# Designing a nanobody against DNA damage-inducible protein I

The target, DNA damage-inducible protein I: MRVEVTIDKTRPLPAGAIEALTGELGKRVNRQFPDAVVHVRYAGANGLSVLGGAKTDRDLIEEILQETWESADEWFSAE

The starting nanobody, numbered sequentially rather than by an antibody scheme: DVQLVESGGGLVQPGGSLRLSCAASGFTFSIKYMGWFRQAPGKEREFIGAINWRRGKTYYAISERGRFTISRDNSKNTLYLQMNSLRPEDTAVYYCAATSRSVAPVSDPEEMKYWGQGTLVTVSS

The two are predicted to dock like this:
Amino acid sequence: MRVEVTIDKTRPLPAGAIEALTGELGKRVNRQFPDAVVHVRYAGANGLSVLGGAKTDRDLIEEILQETWESADEWFSAE
Amino acid sequence: DVQLVESGGGLVQPGGSLRLSCAASGFTFSIKYMGWFRQAPGKEREFIGAINWRRGKTYYAISERGRFTISRDNSKNTLYLQMNSLRPEDTAVYYCAATSRSVAPVSDPEEMKYWGQGTLVTVSS
Repeated sequence: MRVEVTIDKTRPLPAGAIEALTGELGKRVNRQFPDAVVHVRYAGANGLSVLGGAKTDRDLIEEILQETWESADEWFSAE
Repeated sequence: DVQLVESGGGLVQPGGSLRLSCAASGFTFSIKYMGWFRQAPGKEREFIGAINWRRGKTYYAISERGRFTISRDNSKNTLYLQMNSLRPEDTAVYYCAATSRSVAPVSDPEEMKYWGQGTLVTVSS
């Protein structure tokens, strides 16, 4: 399973946030999908792509991503 | 599509409490997150908090933790905002919002797909 998160490059994250998000999202995803590889990069729009796995796996990954976003103060200390 | 209607706004004295409601109708099965935003005159729309509709987990703006509580009643498709210890600075139009997709933070108003028309809250003596 490959998980790719894209961040709108016109609204960049603070320095270090891409790396922190990749680490934390990877950790949370790997709890349910031990072999999943998570990649975060800038692109033309916000997005989520999941390759491999079942159709319902995308919905679960999307929920994990949103919980990761909304708990950012737990894994990233810049404002 | 989803329709959102806020209610419960009005005039309240400083230190008072108010509960806002947001009734959702239409294709509400698709809702993943709902939230509250507000906009004071001359300011940008500000995130208050959101709830994962299915799981009930709540998320609040850091600045608003402690005075405001978000809850839901799934049997009525209704979102609530309980506001306590109100201050004049809380005067704003309060908006209910919802999204059926969530790949970026729901605290960003651009990620919300459906919006109510808003309810005015005025905190003044």

All structures and binding effects here are computed predictions, not measurements.

## The CDR loops and the target's acidic helix

What happens when K57R replaces a lysine with arginine in the binder's CDR2?

Result: The change is predicted to be neutral, so the starting design remains the baseline, the best design so far. Binder K57 has no stable contact with the target, and the arginine only grazes target E67. Both side chains are positive, and such a light touch apparently adds little.

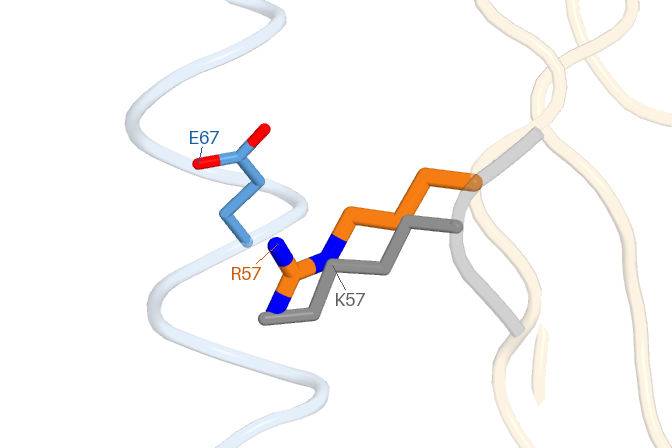
K57R is shown with target E67, with the old side chain in gray, the new one in orange and the target residue in blue. The close-ups each come from a single predicted structure, whose polar contacts are dashed; a bond that most other predictions lack is treated as absent in the text.

How does K32Y, a tyrosine in place of a CDR1 lysine, compare with the baseline?

Result: This design ranks lower and is set aside. Binder K32 forms a salt bridge with target E62, whereas the tyrosine finds no lasting partner. Elsewhere, binder R54 gains contact with target L60 and E63, and binder R101 pairs with target D59, but these gains do not seem to repay the lost charge pair.

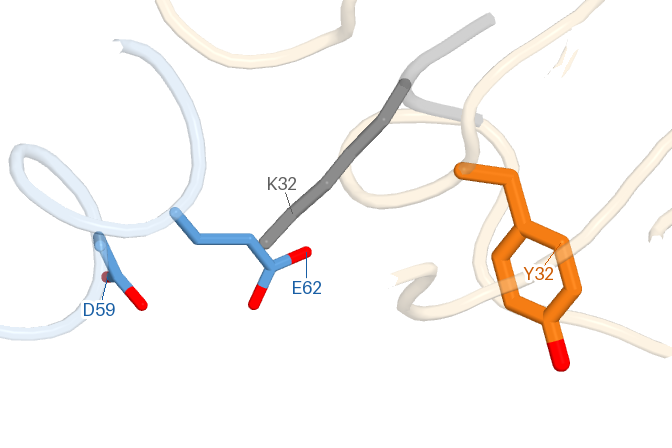
K32Y is shown with target D59 and E62.

What does P105G do in the binder's CDR3?

Result: It is computed to be strongly unfavorable, and the proline stays. Binder P105 rests against target W69, while the glycine design cannot be placed reliably on the target. Proline offers a nonpolar ring and restricts the backbone. Glycine does neither, so the change may cost both a contact and the shape of the loop.

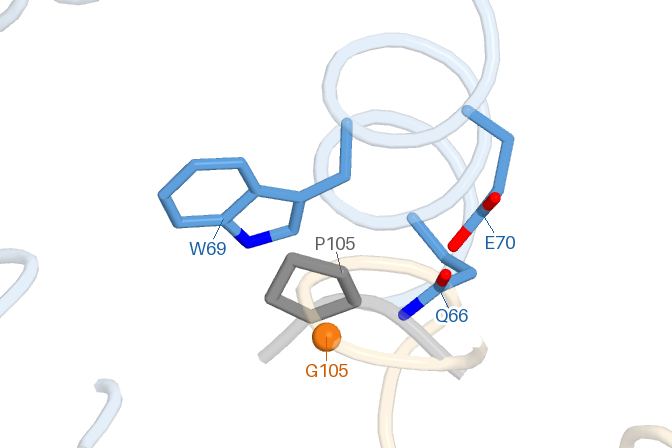
P105G is overlaid on the baseline pose, with target Q66, W69 and E70.

Further along CDR3, how does M112W fare?

Result: The ranking is about the same, and the change is not kept. Neither methionine nor tryptophan engages the target here. Other contacts rearrange, with binder K57 gaining a salt bridge to target E67 and binder Y33 leaving target Q66, but no net benefit emerges.

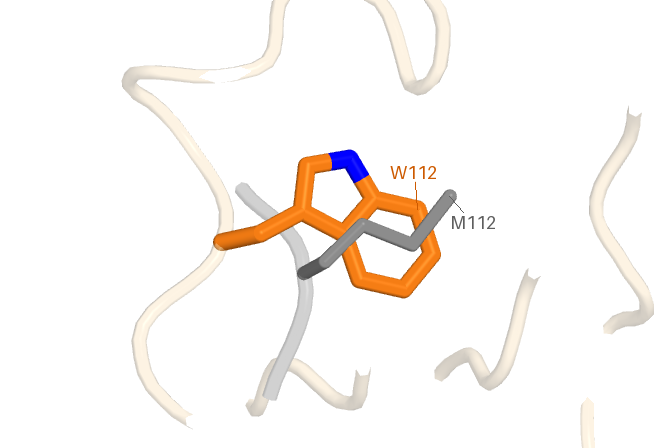
M112W is shown with no target residue near enough to draw.

What if K32Y in CDR1 and K57R in CDR2 are made together?

Result: The pair is expected to hurt, so the baseline stands. Binder R57 now lies against target E67 and forms a salt bridge with it, but binder position 32 again loses its bridge to target E62. Since K57R alone is neutral and K32Y alone ranks lower, the tyrosine is the likelier cause.

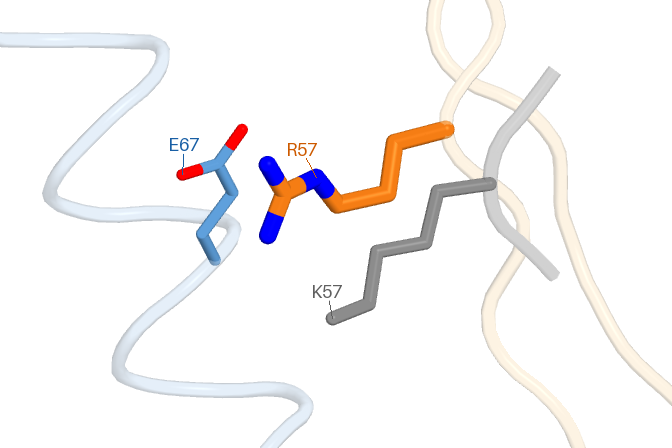
The K57R change of this pair is shown with target E67.

## CDR3 and the surface around target W69

How does CDR3 respond to V103Y combined with P105V?

Result: This design is less likely to bind, by the model, and is dropped. In the baseline, binder V103 lies against target N46, G47 and L48 and makes a backbone hydrogen bond to target W69, which binder P105 also touches. With both replaced, no dependable binding arrangement emerges. The bulkier tyrosine, the missing proline or both could be responsible.

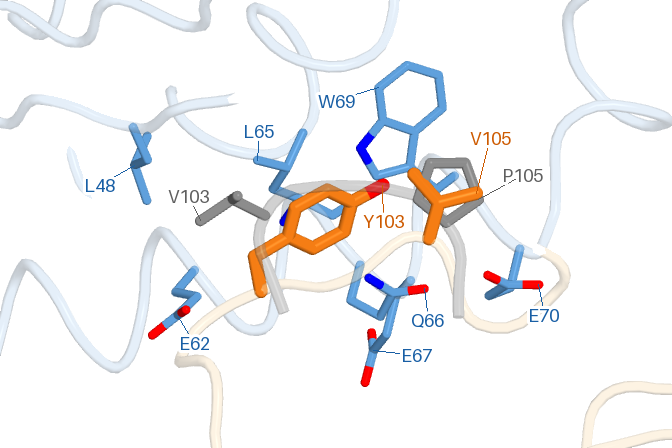
V103Y and P105V are overlaid on the baseline pose, with target L48, E62, L65, Q66, E67, W69 and E70.

Between those positions, what does A104Q do?

Result: Its predicted effect is neutral, and alanine stays. Binder A104 touches target N46 and makes a backbone hydrogen bond to target Q66. Glutamine keeps these contacts and adds a hydrogen bond to N46. A polar group must give up bonds with water to make such a contact, which may explain the lack of gain.

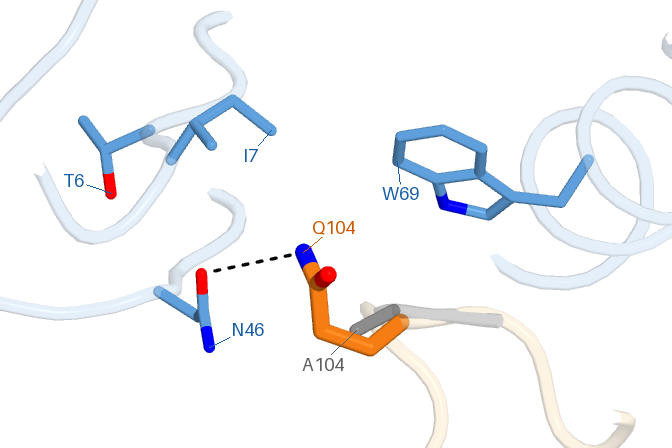
A104Q is shown with target T6, I7, N46 and W69.

Does it matter if F29S trades a CDR1 aromatic ring for a small polar side chain?

Result: The design ranks level with the baseline, which is unchanged. Neither residue at binder position 29 makes a persistent contact with the target, so the interface appears indifferent to the swap.

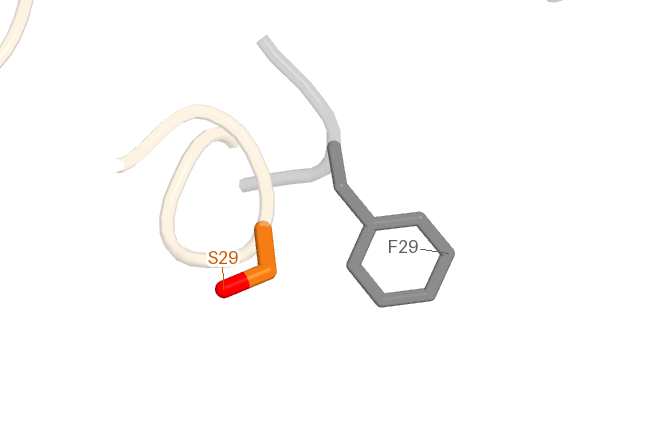
F29S is shown with no target residue close enough to include.

What happens when F29S is paired with A104F in CDR3?

Result: The pair is predicted to be beneficial, and both changes enter the new baseline. Where alanine touched target N46, binder F104 packs against target I7, L65 and W69, and its backbone hydrogen bond moves from target Q66 to N46. Because F29S alone is neutral, the gain probably comes from the ring covering this hydrophobic patch.

The binder also shifts on the target. Its Y33 gains a hydrogen bond to target E62 and its K57 a salt bridge to target E67, while some packing is lost, including that of binder Y59 against target E70.

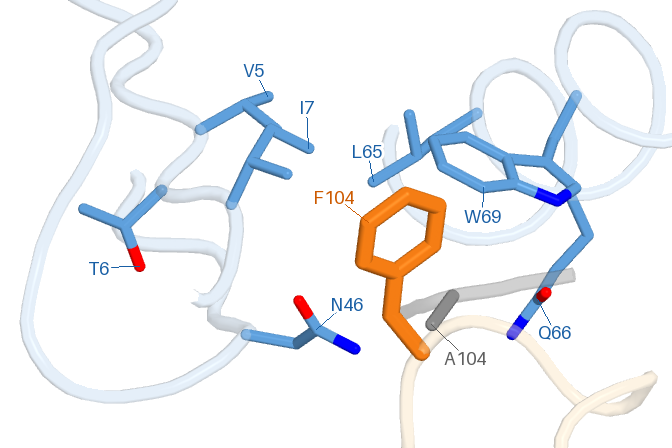
A104F is shown with target V5, T6, I7, N46, L65, Q66 and W69.

## CDR3, CDR2 and the target's polar side chains

On this baseline, what is the effect of E110G, which removes an acidic side chain from CDR3?

Result: It is expected to make little difference and is not adopted. Binder E110 only brushes target R11 in this pose, and glycine makes no steady contact. So marginal an interaction seems to be dispensable.

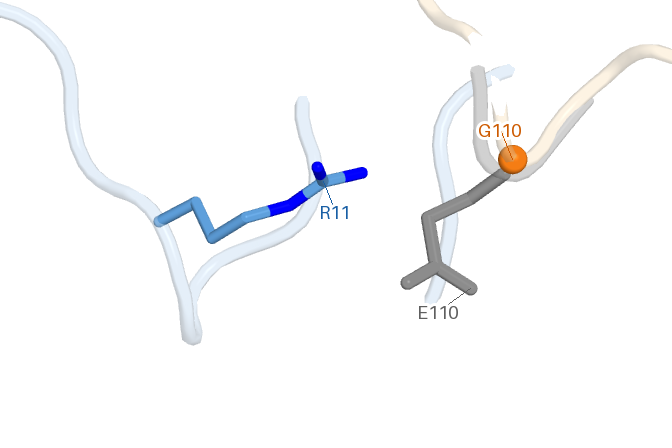
E110G is shown with target R11.

How do Y59N in CDR2 and P105I in CDR3 fare together?

Result: They rank far lower, and neither is kept. Binder Y59 lies against target Q66 and E67, which the smaller asparagine scarcely reaches. Isoleucine preserves the contact with target W69, though it lacks proline's backbone constraint. Salt bridges from binder K32 to target D59 and from binder R65 to target D73 also disappear. Lost aromatic packing and an altered loop are both plausible causes, and this design cannot separate them.

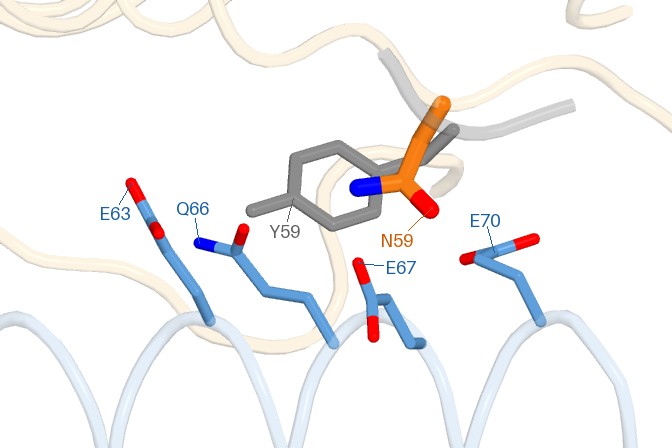
Y59N is shown with target E63, Q66, E67 and E70.

What follows from V106Y in CDR3?

Result: The model makes this design much less likely to bind, so valine stays. Binder V106 sits against target Q66 and makes a backbone hydrogen bond to it. With tyrosine, the binder's position becomes uncertain, leaving no contacts to interpret. A large ring may not fit where the backbone approaches the target helix so closely.

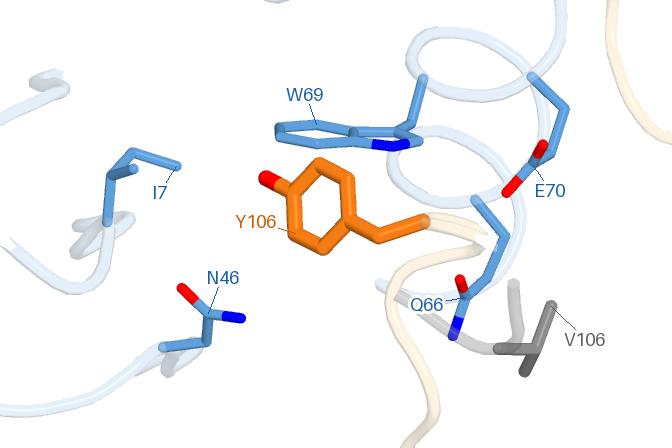
V106Y is overlaid on the baseline pose, with target I7, N46, Q66, W69 and E70.

What about P105L together with D108Y, both in CDR3?

Result: The combination is computed to be unfavorable and is discarded. Leucine touches target L65 and Q66 as well as W69, but binder F104 loses its own contact with W69. Tyrosine gives up the salt bridge from binder D108 to target R11 and only skims target N46 and W69. Either change could be at fault, and extra contacts at one position clearly need not improve the whole.

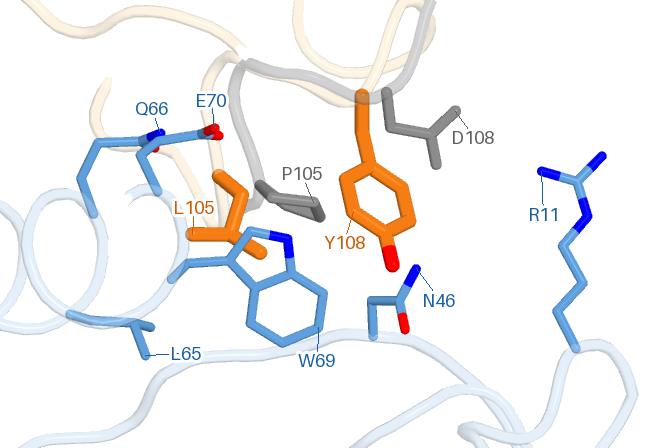
P105L and D108Y are shown with target R11, N46, L65, Q66, W69 and E70.

How does the same loop take V106I with P109D?

Result: This design ranks lower, leaving the baseline in place. Isoleucine keeps valine's contacts with target Q66 and also reaches target E70, while binder position 109 has no stable target contact before or after. The contacts do not explain the decline. Losing a proline or adding negative charge near an acidic surface might matter, but neither change is tested alone.

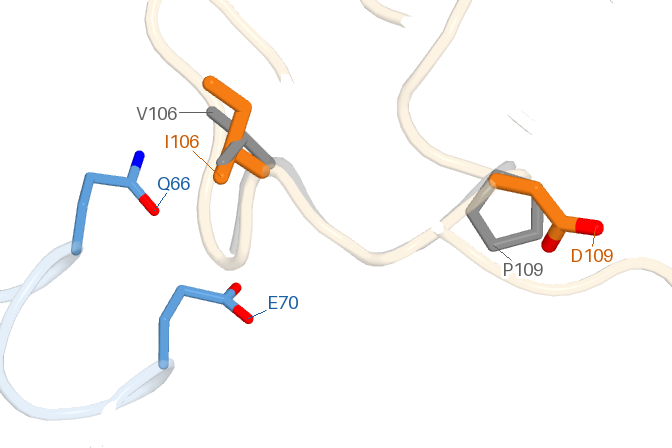
V106I and P109D are shown with target Q66 and E70.

What happens when F104L exchanges one hydrophobic CDR3 side chain for another?

Result: The change is predicted to be deleterious, and phenylalanine is retained. Leucine loses the packing against target I7, L65 and W69. Instead it touches target N46 and makes a backbone hydrogen bond to target Q66, just as alanine did. Alanine, glutamine and leucine all miss the patch, which suggests that reaching it takes the size and flat shape of an aromatic ring.

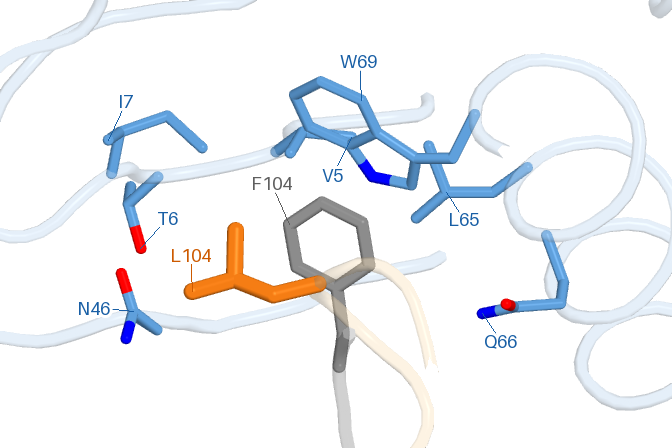
F104L is shown with target V5, T6, I7, N46, L65, Q66 and W69.

How does S107R, which adds a positive charge to CDR3, compare?

Result: It is expected to hurt, so serine stays. Binder S107 makes a hydrogen bond to target E70. Arginine forms a salt bridge with that residue and lies against both it and target W69, so the contacts alone do not account for the outcome. Confining a long, charged side chain and stripping away its water may cost more than the bridge returns.

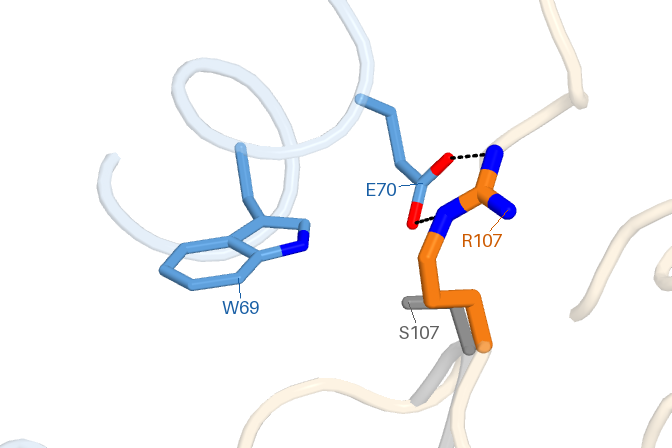
S107R is shown with target W69 and E70.

## The loops facing target E62 and E63

What does K32Y in CDR1 do on the baseline that carries F29S and A104F?

Result: Here it is computed to be strongly favorable, and this design becomes the baseline. Binder K32 gives up salt bridges with target D59 and E62, but the tyrosine both packs against E62 and hydrogen-bonds to it. Binder R55 takes up a salt bridge with target D59 and binder Y33 gains a hydrogen bond to target Q66, although binder R65 loses its bridge to target D73.

The same change ranks lower on the starting design, where tyrosine has no partner. The shift in pose that accompanies F29S and A104F probably brings target E62 within its reach. A change's value can depend on the design that receives it.

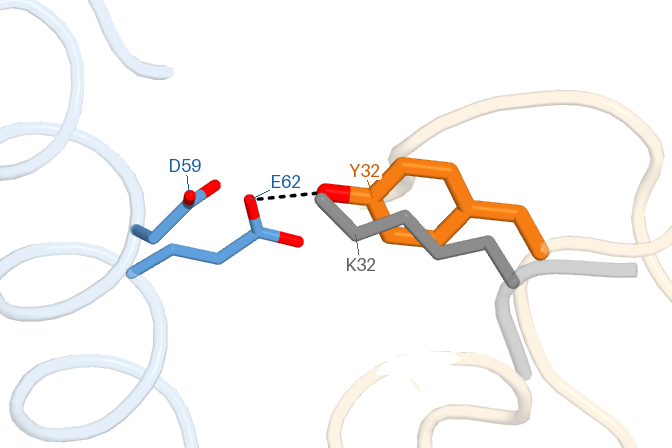
K32Y is shown with target D59 and E62.

What is the effect of K57N in CDR2 together with V106T in CDR3?

Result: The pair is predicted to be strongly deleterious and is not carried forward. Asparagine still touches target E63 but loses lysine's packing and salt bridge with target E67. Threonine keeps valine's contacts with target Q66 while replacing a methyl group with a hydroxyl. Binder Y32 also stops packing against target E62. The lost charge pair is a plausible cause, but so is the added polarity at binder position 106.

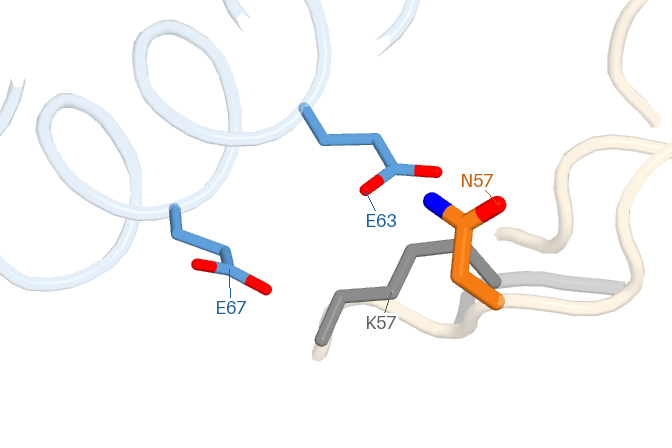
K57N is shown with target E63 and E67.

How does V103L, which lengthens a CDR3 side chain by one carbon, fare?

Result: It ranks far lower, and the baseline holds. Binder V103 makes a backbone hydrogen bond to target Q66. With leucine, that bond goes to target N46 instead, and the residue lies against target G47, L48 and E62. Meanwhile binder S102 loses its hydrogen bond to target E62, and binder F104 loses contact with target L65. The longer side chain seems to pull its neighbors out of position.

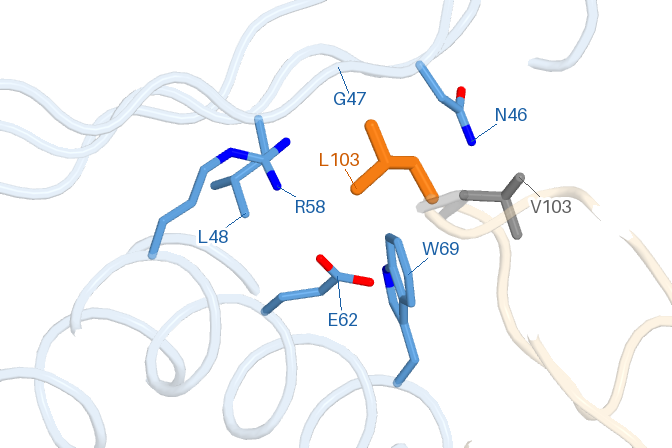
V103L is shown with target N46, G47, L48, R58, E62 and W69.

## The whole interface

The best design overall carries F29S, K32Y and A104F. It ranks far higher than the starting design, and its interface is predicted with confidence.

Its sequence: DVQLVESGGGLVQPGGSLRLSCAASGFTSSIYYMGWFRQAPGKEREFIGAINWRRGKTYYAISERGRFTISRDNSKNTLYLQMNSLRPEDTAVYYCAATSRSVFPVSDPEEMKYWGQGTLVTVSS

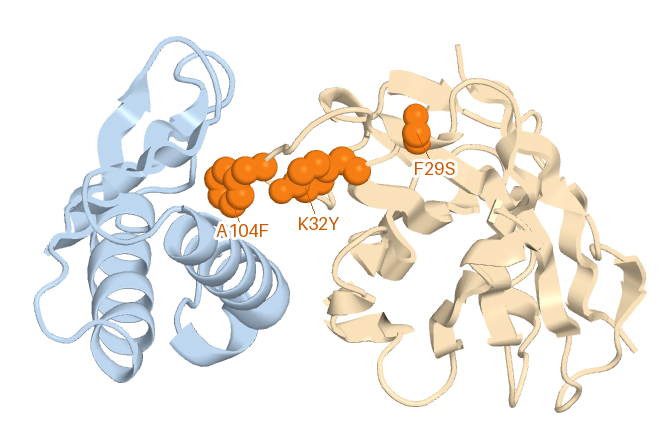
The final complex is shown with the target in pale blue, the binder in pale orange and the side chains that differ from the start as orange spheres.

The predictions favor a binder that sets an aromatic ring at position 104 against the hydrophobic patch of target V5, I7, L65 and W69. Around it they favor compact CDR3 residues: P105 against target W69, V103 and V106 making backbone hydrogen bonds to target Q66, and S102 and S107 hydrogen-bonding to target E62 and E70, respectively.

Along the acidic helix, they favor tyrosines and positive charges. Binder Y32 and Y33 hydrogen-bond to target E62, although Y32 helps only in the design that already has S29 and F104. Binder Y59 covers target Q66 and E67, while binder R54, R55 and K57 pair with the stretch of target D59, E63 and E67. The charges reverse at target R11, which meets binder D108 and the more dispensable E110. Binder positions 29 and 112 appear to matter little.

The predictions argue against larger side chains at binder positions 103, 106 and 107, leucine at 104 and loss of the proline at 105. Replacing binder K57 or Y59 with asparagine, or D108 with tyrosine, also looks risky, though those changes appear only in pairs. Overall, they favor preserving the fit of CDR3 over adding contacts that disturb it.